A nanobody against a Streptomyces DUF6197 family protein

Target, a DUF6197 family protein from Streptomyces: MTALLARPSAADTTRGATALVAAADLLEQEEWHPFRNPLMDAIDRAVGYVPGKGGLKAENTTLAAWDLLCLHLGCEWAGDWERQSGRTQVEVLSALRGAAKAVRG

Starting nanobody, numbered sequentially along the chain: QVQLVESGGGLVQPGGSLRLSCAASGFTSSRYSMGWFRQDPGKEREFVAALGPRGRSTAYADSVKGRFTISRDNAKNTLYLQMNNPKPEDTAVYYCARFRSYSSSSIDYGNIYWGQGTQVTVSS

The two are predicted to dock like this:
Amino acid sequence: MTALLARPSAADTTRGATALVAAADLLEQEEWHPFRNPLMDAIDRAVGYVPGKGGLKAENTTLAAWDLLCLHLGCEWAGDWERQSGRTQVEVLSALRGAAKAVRG
Amino acid sequence: QVQLVESGGGLVQPGGSLRLSCAASGFTSSRYSMGWFRQDPGKEREFVAALGPRGRSTAYADSVKGRFTISRDNAKNTLYLQMNNPKPEDTAVYYCARFRSYSSSSIDYGNIYWGQGTQVTVSS
């Protein structure tokens, strides 16, 4: 009945969790910054998603990863979370990796 | 393909009510904010209301706070704008939009999709 907008499938969720770990690895190498190298952009890059050009699989994967992260953090927008004063790269990497691990639990 | 189709526009008397609908397809709604904008001829398009990706958070232009309510029906993939107590200055073409927002205080116009618009006319 409600399938007209895509719902995250189990496959999308699994790919999303993989993307979260890959994004953490990217940020660890490049250094995270809330404006110059934000976590949401890193997730898109880890998936290879480009707005307006990406296929549905890539789009669903990056959106699943974003959703998993926000659920893990208990927030609507991870962008607000990462921009809070005093946020550290250790916290960002832990959030990304923790959100991925929670999928397995 | 992303599609946004507005409906429900028309003529309404001041103090009445009107509900606009936006049928959405071709994207996963849980990652995108959706909203309503409006435009008079010869003027810039104006923000009216937005709903966060999970439907928990809303934002409104000061001019419509307390009178308009944004909502969505996930079962029908439809965004609504309930216009209560409309005023003549609310007369405009209303556009549904889907956009990414990575924070509660910003709109990412870089990947915005617009509907074709629906006319609302509030008689004086």

Nothing here is measured in a lab: the structures and the effect of each substitution are computer predictions.

Step 1. The binder substitution p.Arg54Asn, in CDR2, ranks worse than the starting design. Arg54 forms a salt bridge with target Asp67, hydrogen-bonds to its backbone, and lies against target Leu71 and Glu76. The variant cannot be placed reliably on the target, probably because asparagine lacks both the reach and the positive charge.

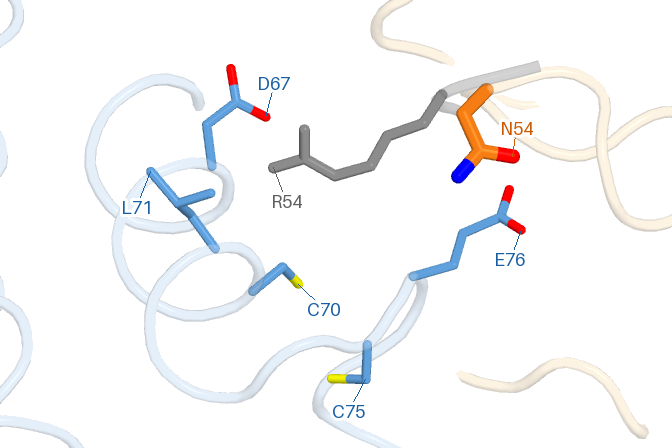
Binder p.Arg54Asn near target Asp67, Leu71 and Glu76, with the old side chain gray, the new one orange and target residues blue. Here and below, any dashes link polar atoms that lie close in one sampled model; some don't hold up in repeat predictions, and the text doesn't count them.

Step 2. In CDR1, p.Tyr32Phe is predicted to weaken binding. Binder Tyr32 hydrogen-bonds to target Glu59 and rests on Leu63. Phenylalanine keeps the ring but drops the hydroxyl, and the modelled complex becomes uncertain, suggesting that the bond to Glu59 matters.

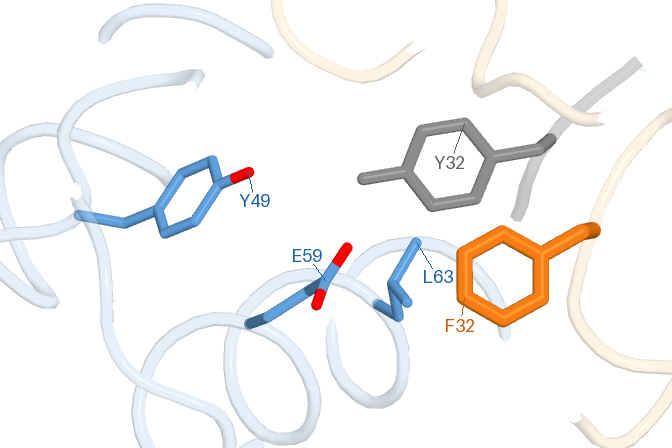
Binder p.Tyr32Phe with target Tyr49, Glu59 and Leu63.

Step 3. With p.Arg100Asn in CDR3, the design ranks worse. Binder Arg100 pairs with the negative charge of target Asp44 and leans on Trp66. No dependable binding arrangement emerges with asparagine, which is plausibly too short and, being neutral, cannot form the salt bridge.

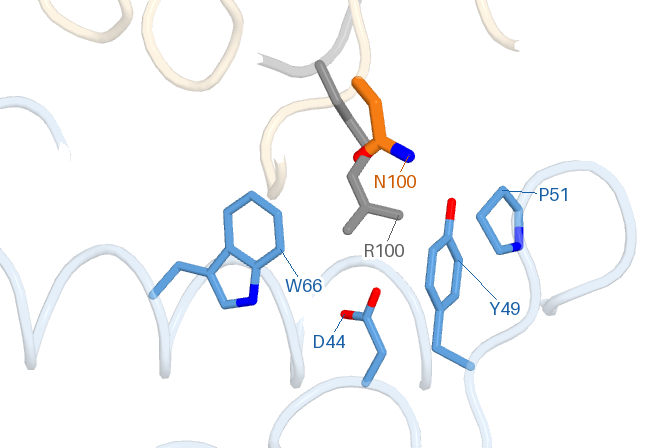
Binder p.Arg100Asn, laid onto the earlier design's pose, near target Asp44 and Trp66.

Step 4. The CDR3 substitution p.Ser103Ile ranks worse. Binder Ser103 only grazes target Trp77, Asp80 and Arg83, yet the variant's position on the target is unresolved. A bulky hydrophobic group may fit poorly beside these charged residues. The starting design remains the incumbent, the best so far.

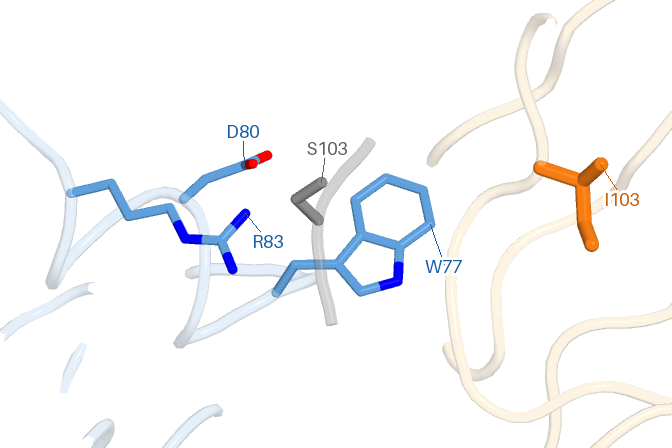
Binder p.Ser103Ile, laid onto the earlier design's pose, beside target Trp77, Asp80 and Arg83.

Step 5. Also in CDR3, p.Ser101Met is predicted to strengthen binding greatly. Binder Ser101 hydrogen-bonds to target Trp77, whereas methionine packs against it, and binder Ser103 now meets target Asp80. A flexible, nonpolar side chain seems to suit the broad tryptophan ring better than a small hydroxyl does. This variant becomes the incumbent.

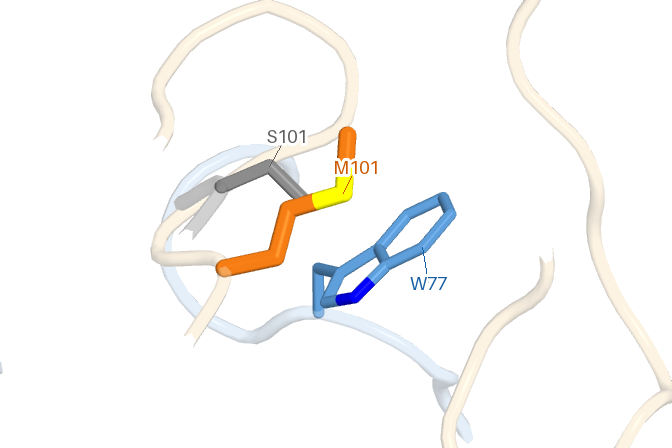
Binder p.Ser101Met beside target Trp77.

Step 6. In CDR2, p.Gly52Ser ranks worse than the incumbent. Binder Gly52 makes little contact, while serine hydrogen-bonds to target Glu76 and touches Trp77. However, binder Ser33 loses its hydrogen bond to Trp77, and binder Pro53 and the Arg54 backbone let go of Glu76. These losses may outweigh the gains here, so glycine stays.

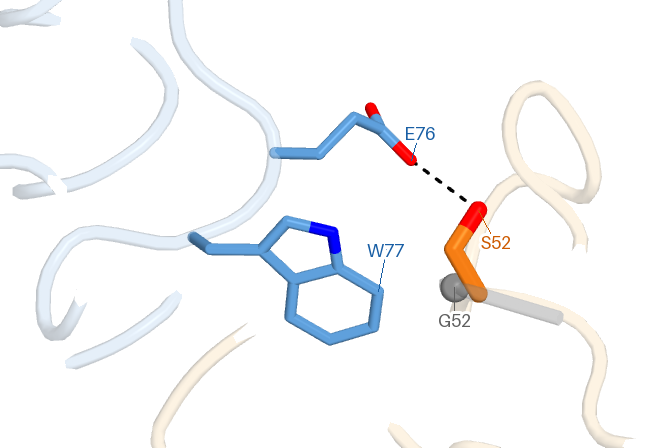
Binder p.Gly52Ser with target Glu76 and Trp77.

Step 7. The CDR1 substitution p.Ser30Thr leaves predicted binding about the same. Binder Ser30 hydrogen-bonds to the backbone of target Ala6, which threonine merely brushes, and binder Tyr102 slips off target Met40. The bond to Ala6 appears dispensable, and the incumbent stands.

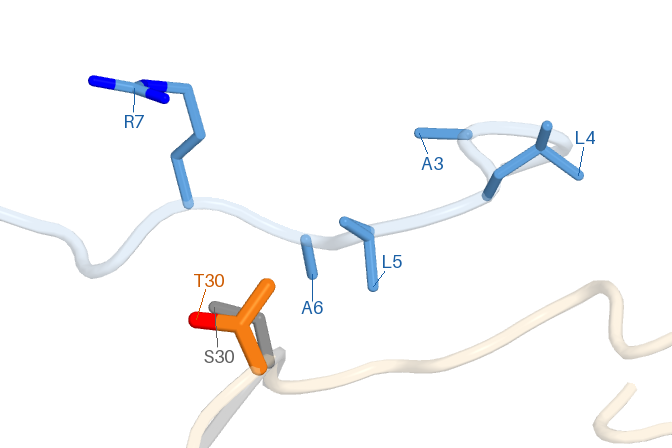
Binder p.Ser30Thr along target Ala3 to Arg7.

Step 8. Predicted binding weakens with p.Asp108Trp in CDR3. Binder Asp108 sits against target Pro51, but the much larger tryptophan finds no lasting partner. Among other changes, binder Asn111 loses its hydrogen bond to target Tyr49 and binder Arg54 leaves target Leu71. The ring may unsettle the interface while contributing nothing itself.

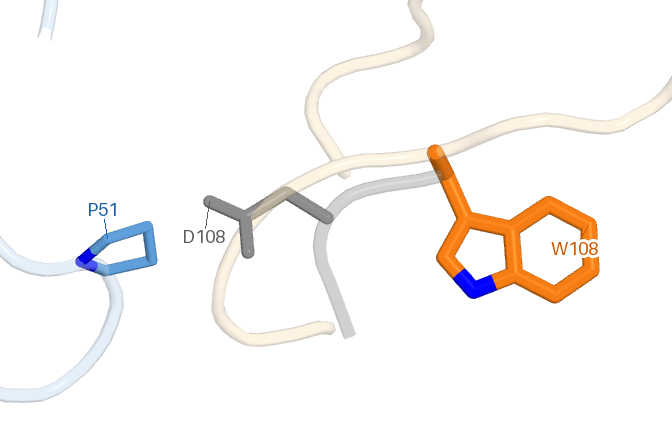
Binder p.Asp108Trp near target Pro51.

Step 9. In CDR2, p.Ser57Tyr ranks worse. Binder Ser57 touches target Glu76 and Trp77 and hydrogen-bonds to Glu76 through its own backbone. Tyrosine keeps only the Trp77 contact, and binder Ser33, Pro53 and Arg54 also lose interactions. A small residue probably lets this loop sit closer to the target.

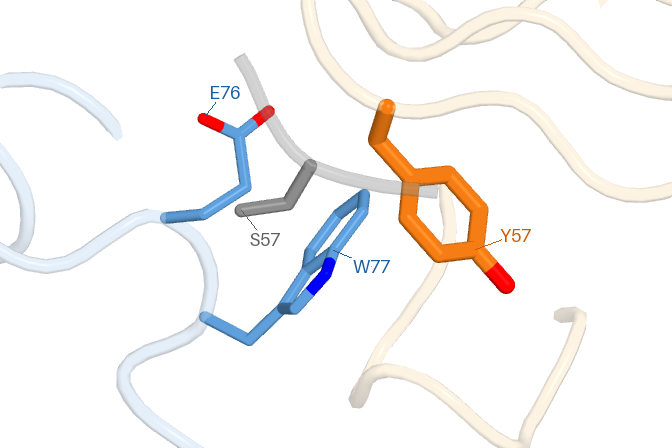
Binder p.Ser57Tyr with target Glu76 and Trp77.

Step 10. The CDR1 substitution p.Phe27Asn ranks better and becomes the incumbent. Neither side chain touches the target consistently, so direct contacts do not explain the result. The gains lie in CDR2, where binder Gly55 and Arg56 engage target Glu76 and binder Ala59 meets target Trp77. An indirect change in how the nanobody sits is possible.

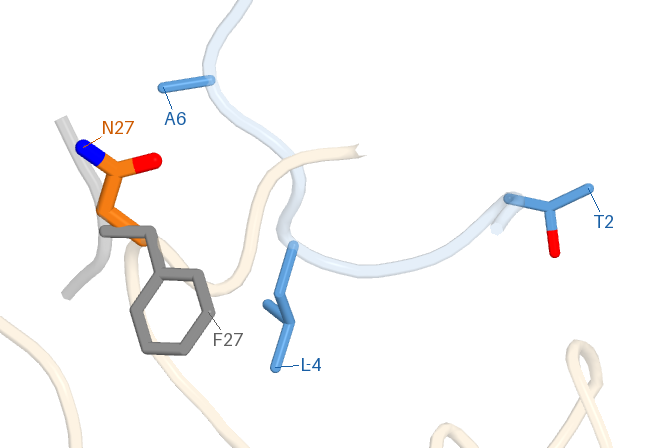
Binder p.Phe27Asn near target Thr2, Leu4 and Ala6.

Step 11. Together, p.Arg31Ile/p.Gly52Ser are predicted to strengthen binding, and both are carried forward. Binder Arg31 touches target Pro8 and Leu63 and forms a salt bridge with Asp67; isoleucine keeps only the nonpolar contact with Pro8. Binder Ser52 hydrogen-bonds to target Glu76 and packs against it and Trp77, with the same losses nearby as in step 6. Binder Ser30 gains a hydrogen bond to target Asn60. Ser52 alone ranks worse on an earlier incumbent and Ile31 is never tried alone, so neither can take the credit.

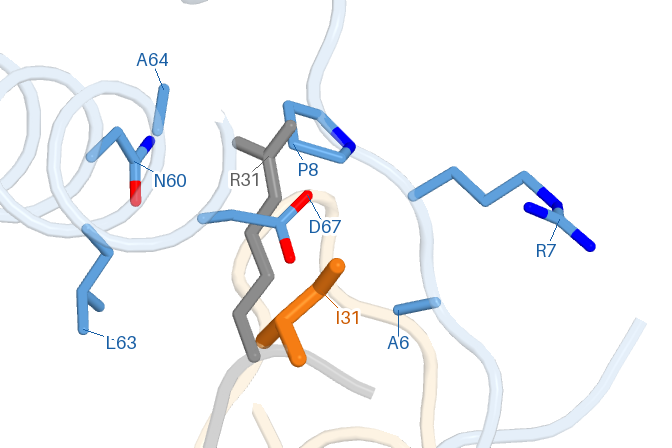
Binder p.Arg31Ile near target Pro8, Leu63 and Asp67.

Step 12. In CDR3, p.Tyr102Ile ranks far worse. Binder Tyr102 lies against target Met40 and Trp66, with a backbone hydrogen bond to Gly79. Isoleucine keeps Met40 and the backbone bond but misses Trp66, and binder Arg100 also leaves target Trp66 and Tyr49. Despite new polar contacts elsewhere, the aromatic ring seems needed to hold this cluster together.

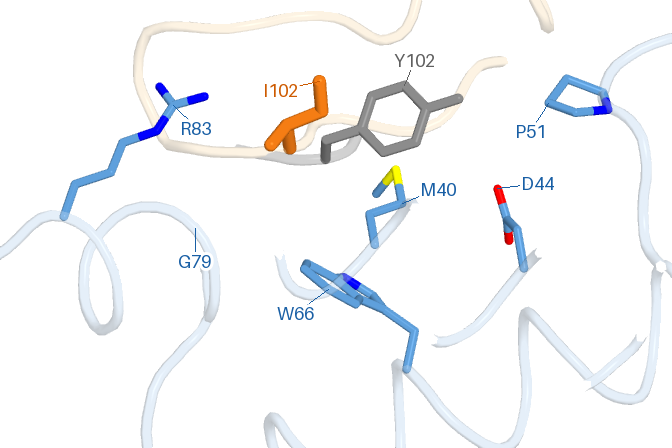
Binder p.Tyr102Ile with target Met40, Trp66 and Gly79.

Step 13. Back in CDR1, p.Ser30Phe is predicted to weaken binding. The binder trades its hydrogen bond to target Asn60 for contact with Arg7, and binder framework residue Ala24 parts from target Leu4. Since threonine is tolerated in step 7, this position may simply prefer something small and polar.

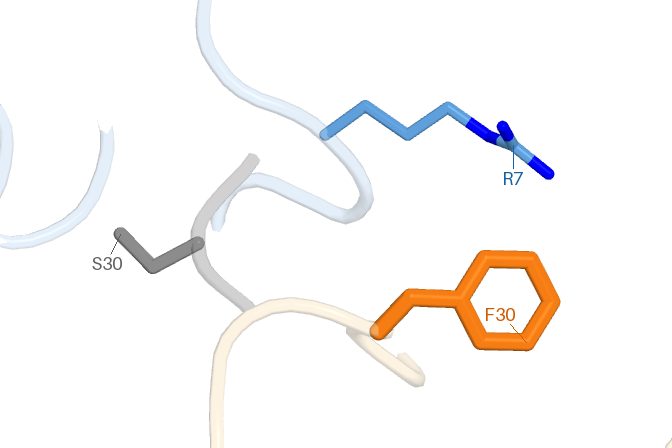
Binder p.Ser30Phe beside target Arg7, with the old binder laid onto the new pose.

Step 14. With p.Gly110Thr in CDR3, the ranking is essentially unchanged. Binder Gly110 hydrogen-bonds to the backbone of target Gly52. Threonine also bonds to that backbone and adds contact with target Pro51, but binder Asp108 loses Pro51. The exchange looks even, and the incumbent keeps glycine.

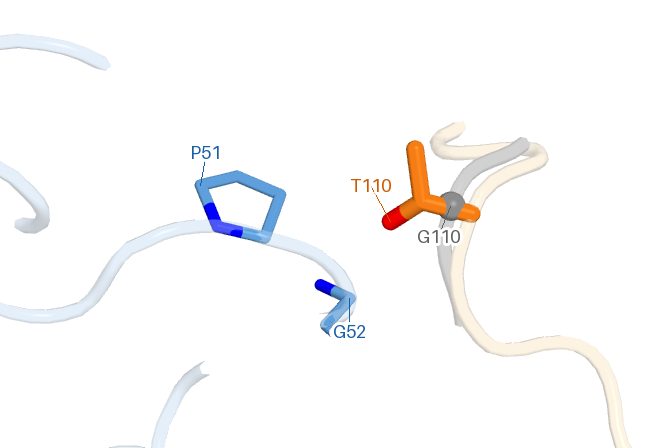
Binder p.Gly110Thr with target Pro51 and Gly52.

Step 15. Next door, p.Asn111Trp is predicted to weaken binding sharply. Binder Asn111 hydrogen-bonds to target Tyr49 and Glu59, whereas tryptophan only presses against Glu59. Binder Gly110 loses its backbone bond to target Gly52, and binder Asp108 comes close to the like charge of target Asp44. The large ring probably disrupts a snug polar network.

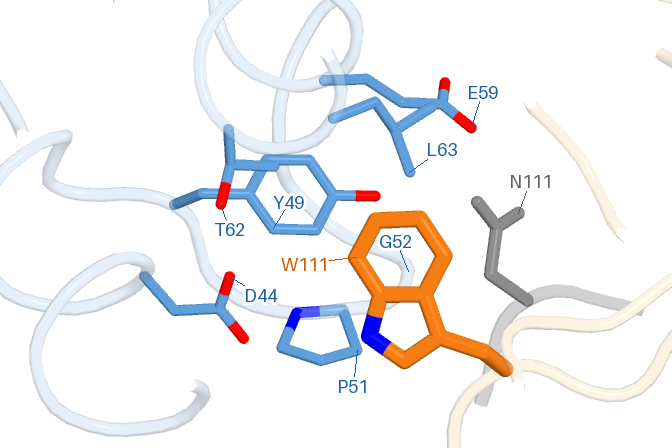
Binder p.Asn111Trp near target Asp44, Tyr49, Gly52 and Glu59.

Step 16. The CDR3 substitution p.Ser103Leu ranks far worse. Binder Ser103 now rests on target Gly79, and leucine extends the contact to Asp80 and Arg83. Meanwhile, binder Ser30 loses target Asn60 and binder Asp108 loses target Pro51. As with isoleucine in step 4, hydrophobic bulk beside charged residues seems costly, even when it touches more of the target.

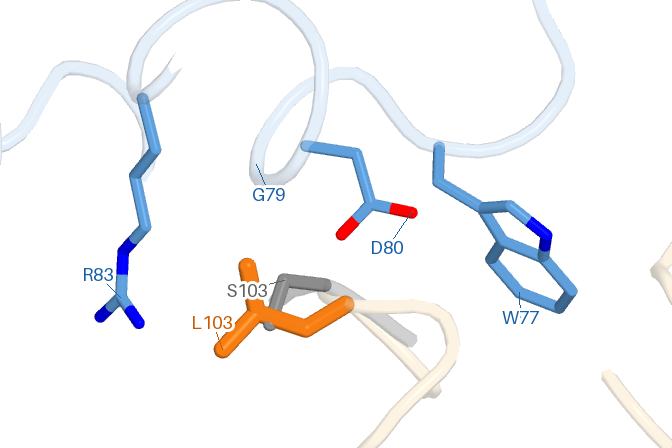
Binder p.Ser103Leu with target Gly79, Asp80 and Arg83.

Step 17. The pair p.Tyr32Ile/p.Thr58Val ranks worse. Binder Ile32 still meets target Leu63 but loses tyrosine's hydrogen bond and packing with Glu59. In CDR2, binder Thr58 only skims target Trp77, and valine has no stable contact. The effects cannot be separated, although losing Glu59 fits the result of step 2.

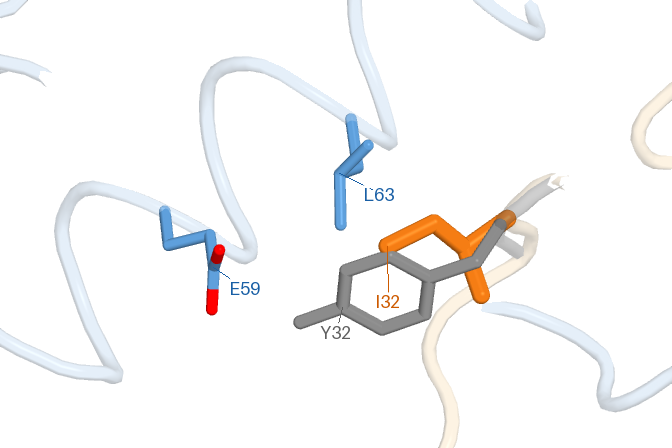
Binder p.Tyr32Ile with target Glu59 and Leu63.

The best design overall is the incumbent from step 11, carrying p.Phe27Asn/p.Arg31Ile/p.Gly52Ser/p.Ser101Met. It ranks far better than the start, and its interface is predicted with confidence.

Final nanobody: QVQLVESGGGLVQPGGSLRLSCAASGNTSSIYSMGWFRQDPGKEREFVAALSPRGRSTAYADSVKGRFTISRDNAKNTLYLQMNNPKPEDTAVYYCARFRMYSSSSIDYGNIYWGQGTQVTVSS

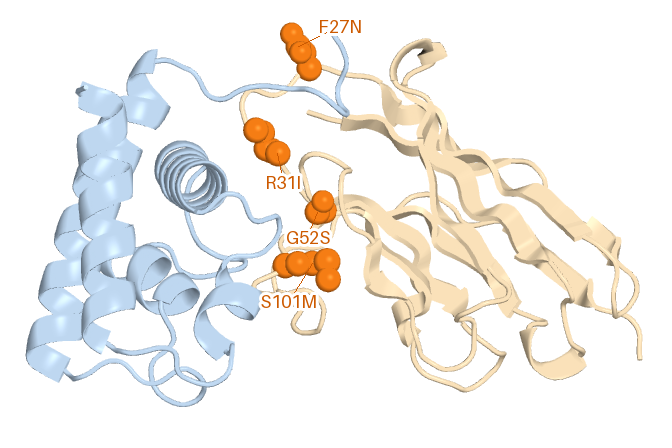
The whole final complex, with the target pale blue, the binder pale orange and side chains that differ from the start as orange spheres.

For this target, the predictions favor long, positive side chains at binder positions 54 and 100, facing target Asp67 and Asp44. They favor hydrogen-bonding groups around target Glu59, supplied by binder Tyr32 and by Asn111, which also reaches target Tyr49. The target's tryptophans appear to reward packing: methionine at binder position 101 against Trp77, and an aromatic ring at 102 against Trp66 and Met40. Binder Asn27 helps for unclear reasons, and Ile31 and Ser52 are supported only as a pair.

Elsewhere, the predictions favor keeping binder positions 30, 57 and 103 small and polar, and avoiding tryptophan at 108 and 111. Above all, they disfavor added bulk that gains a local contact while displacing the hydrogen bonds and packing around it.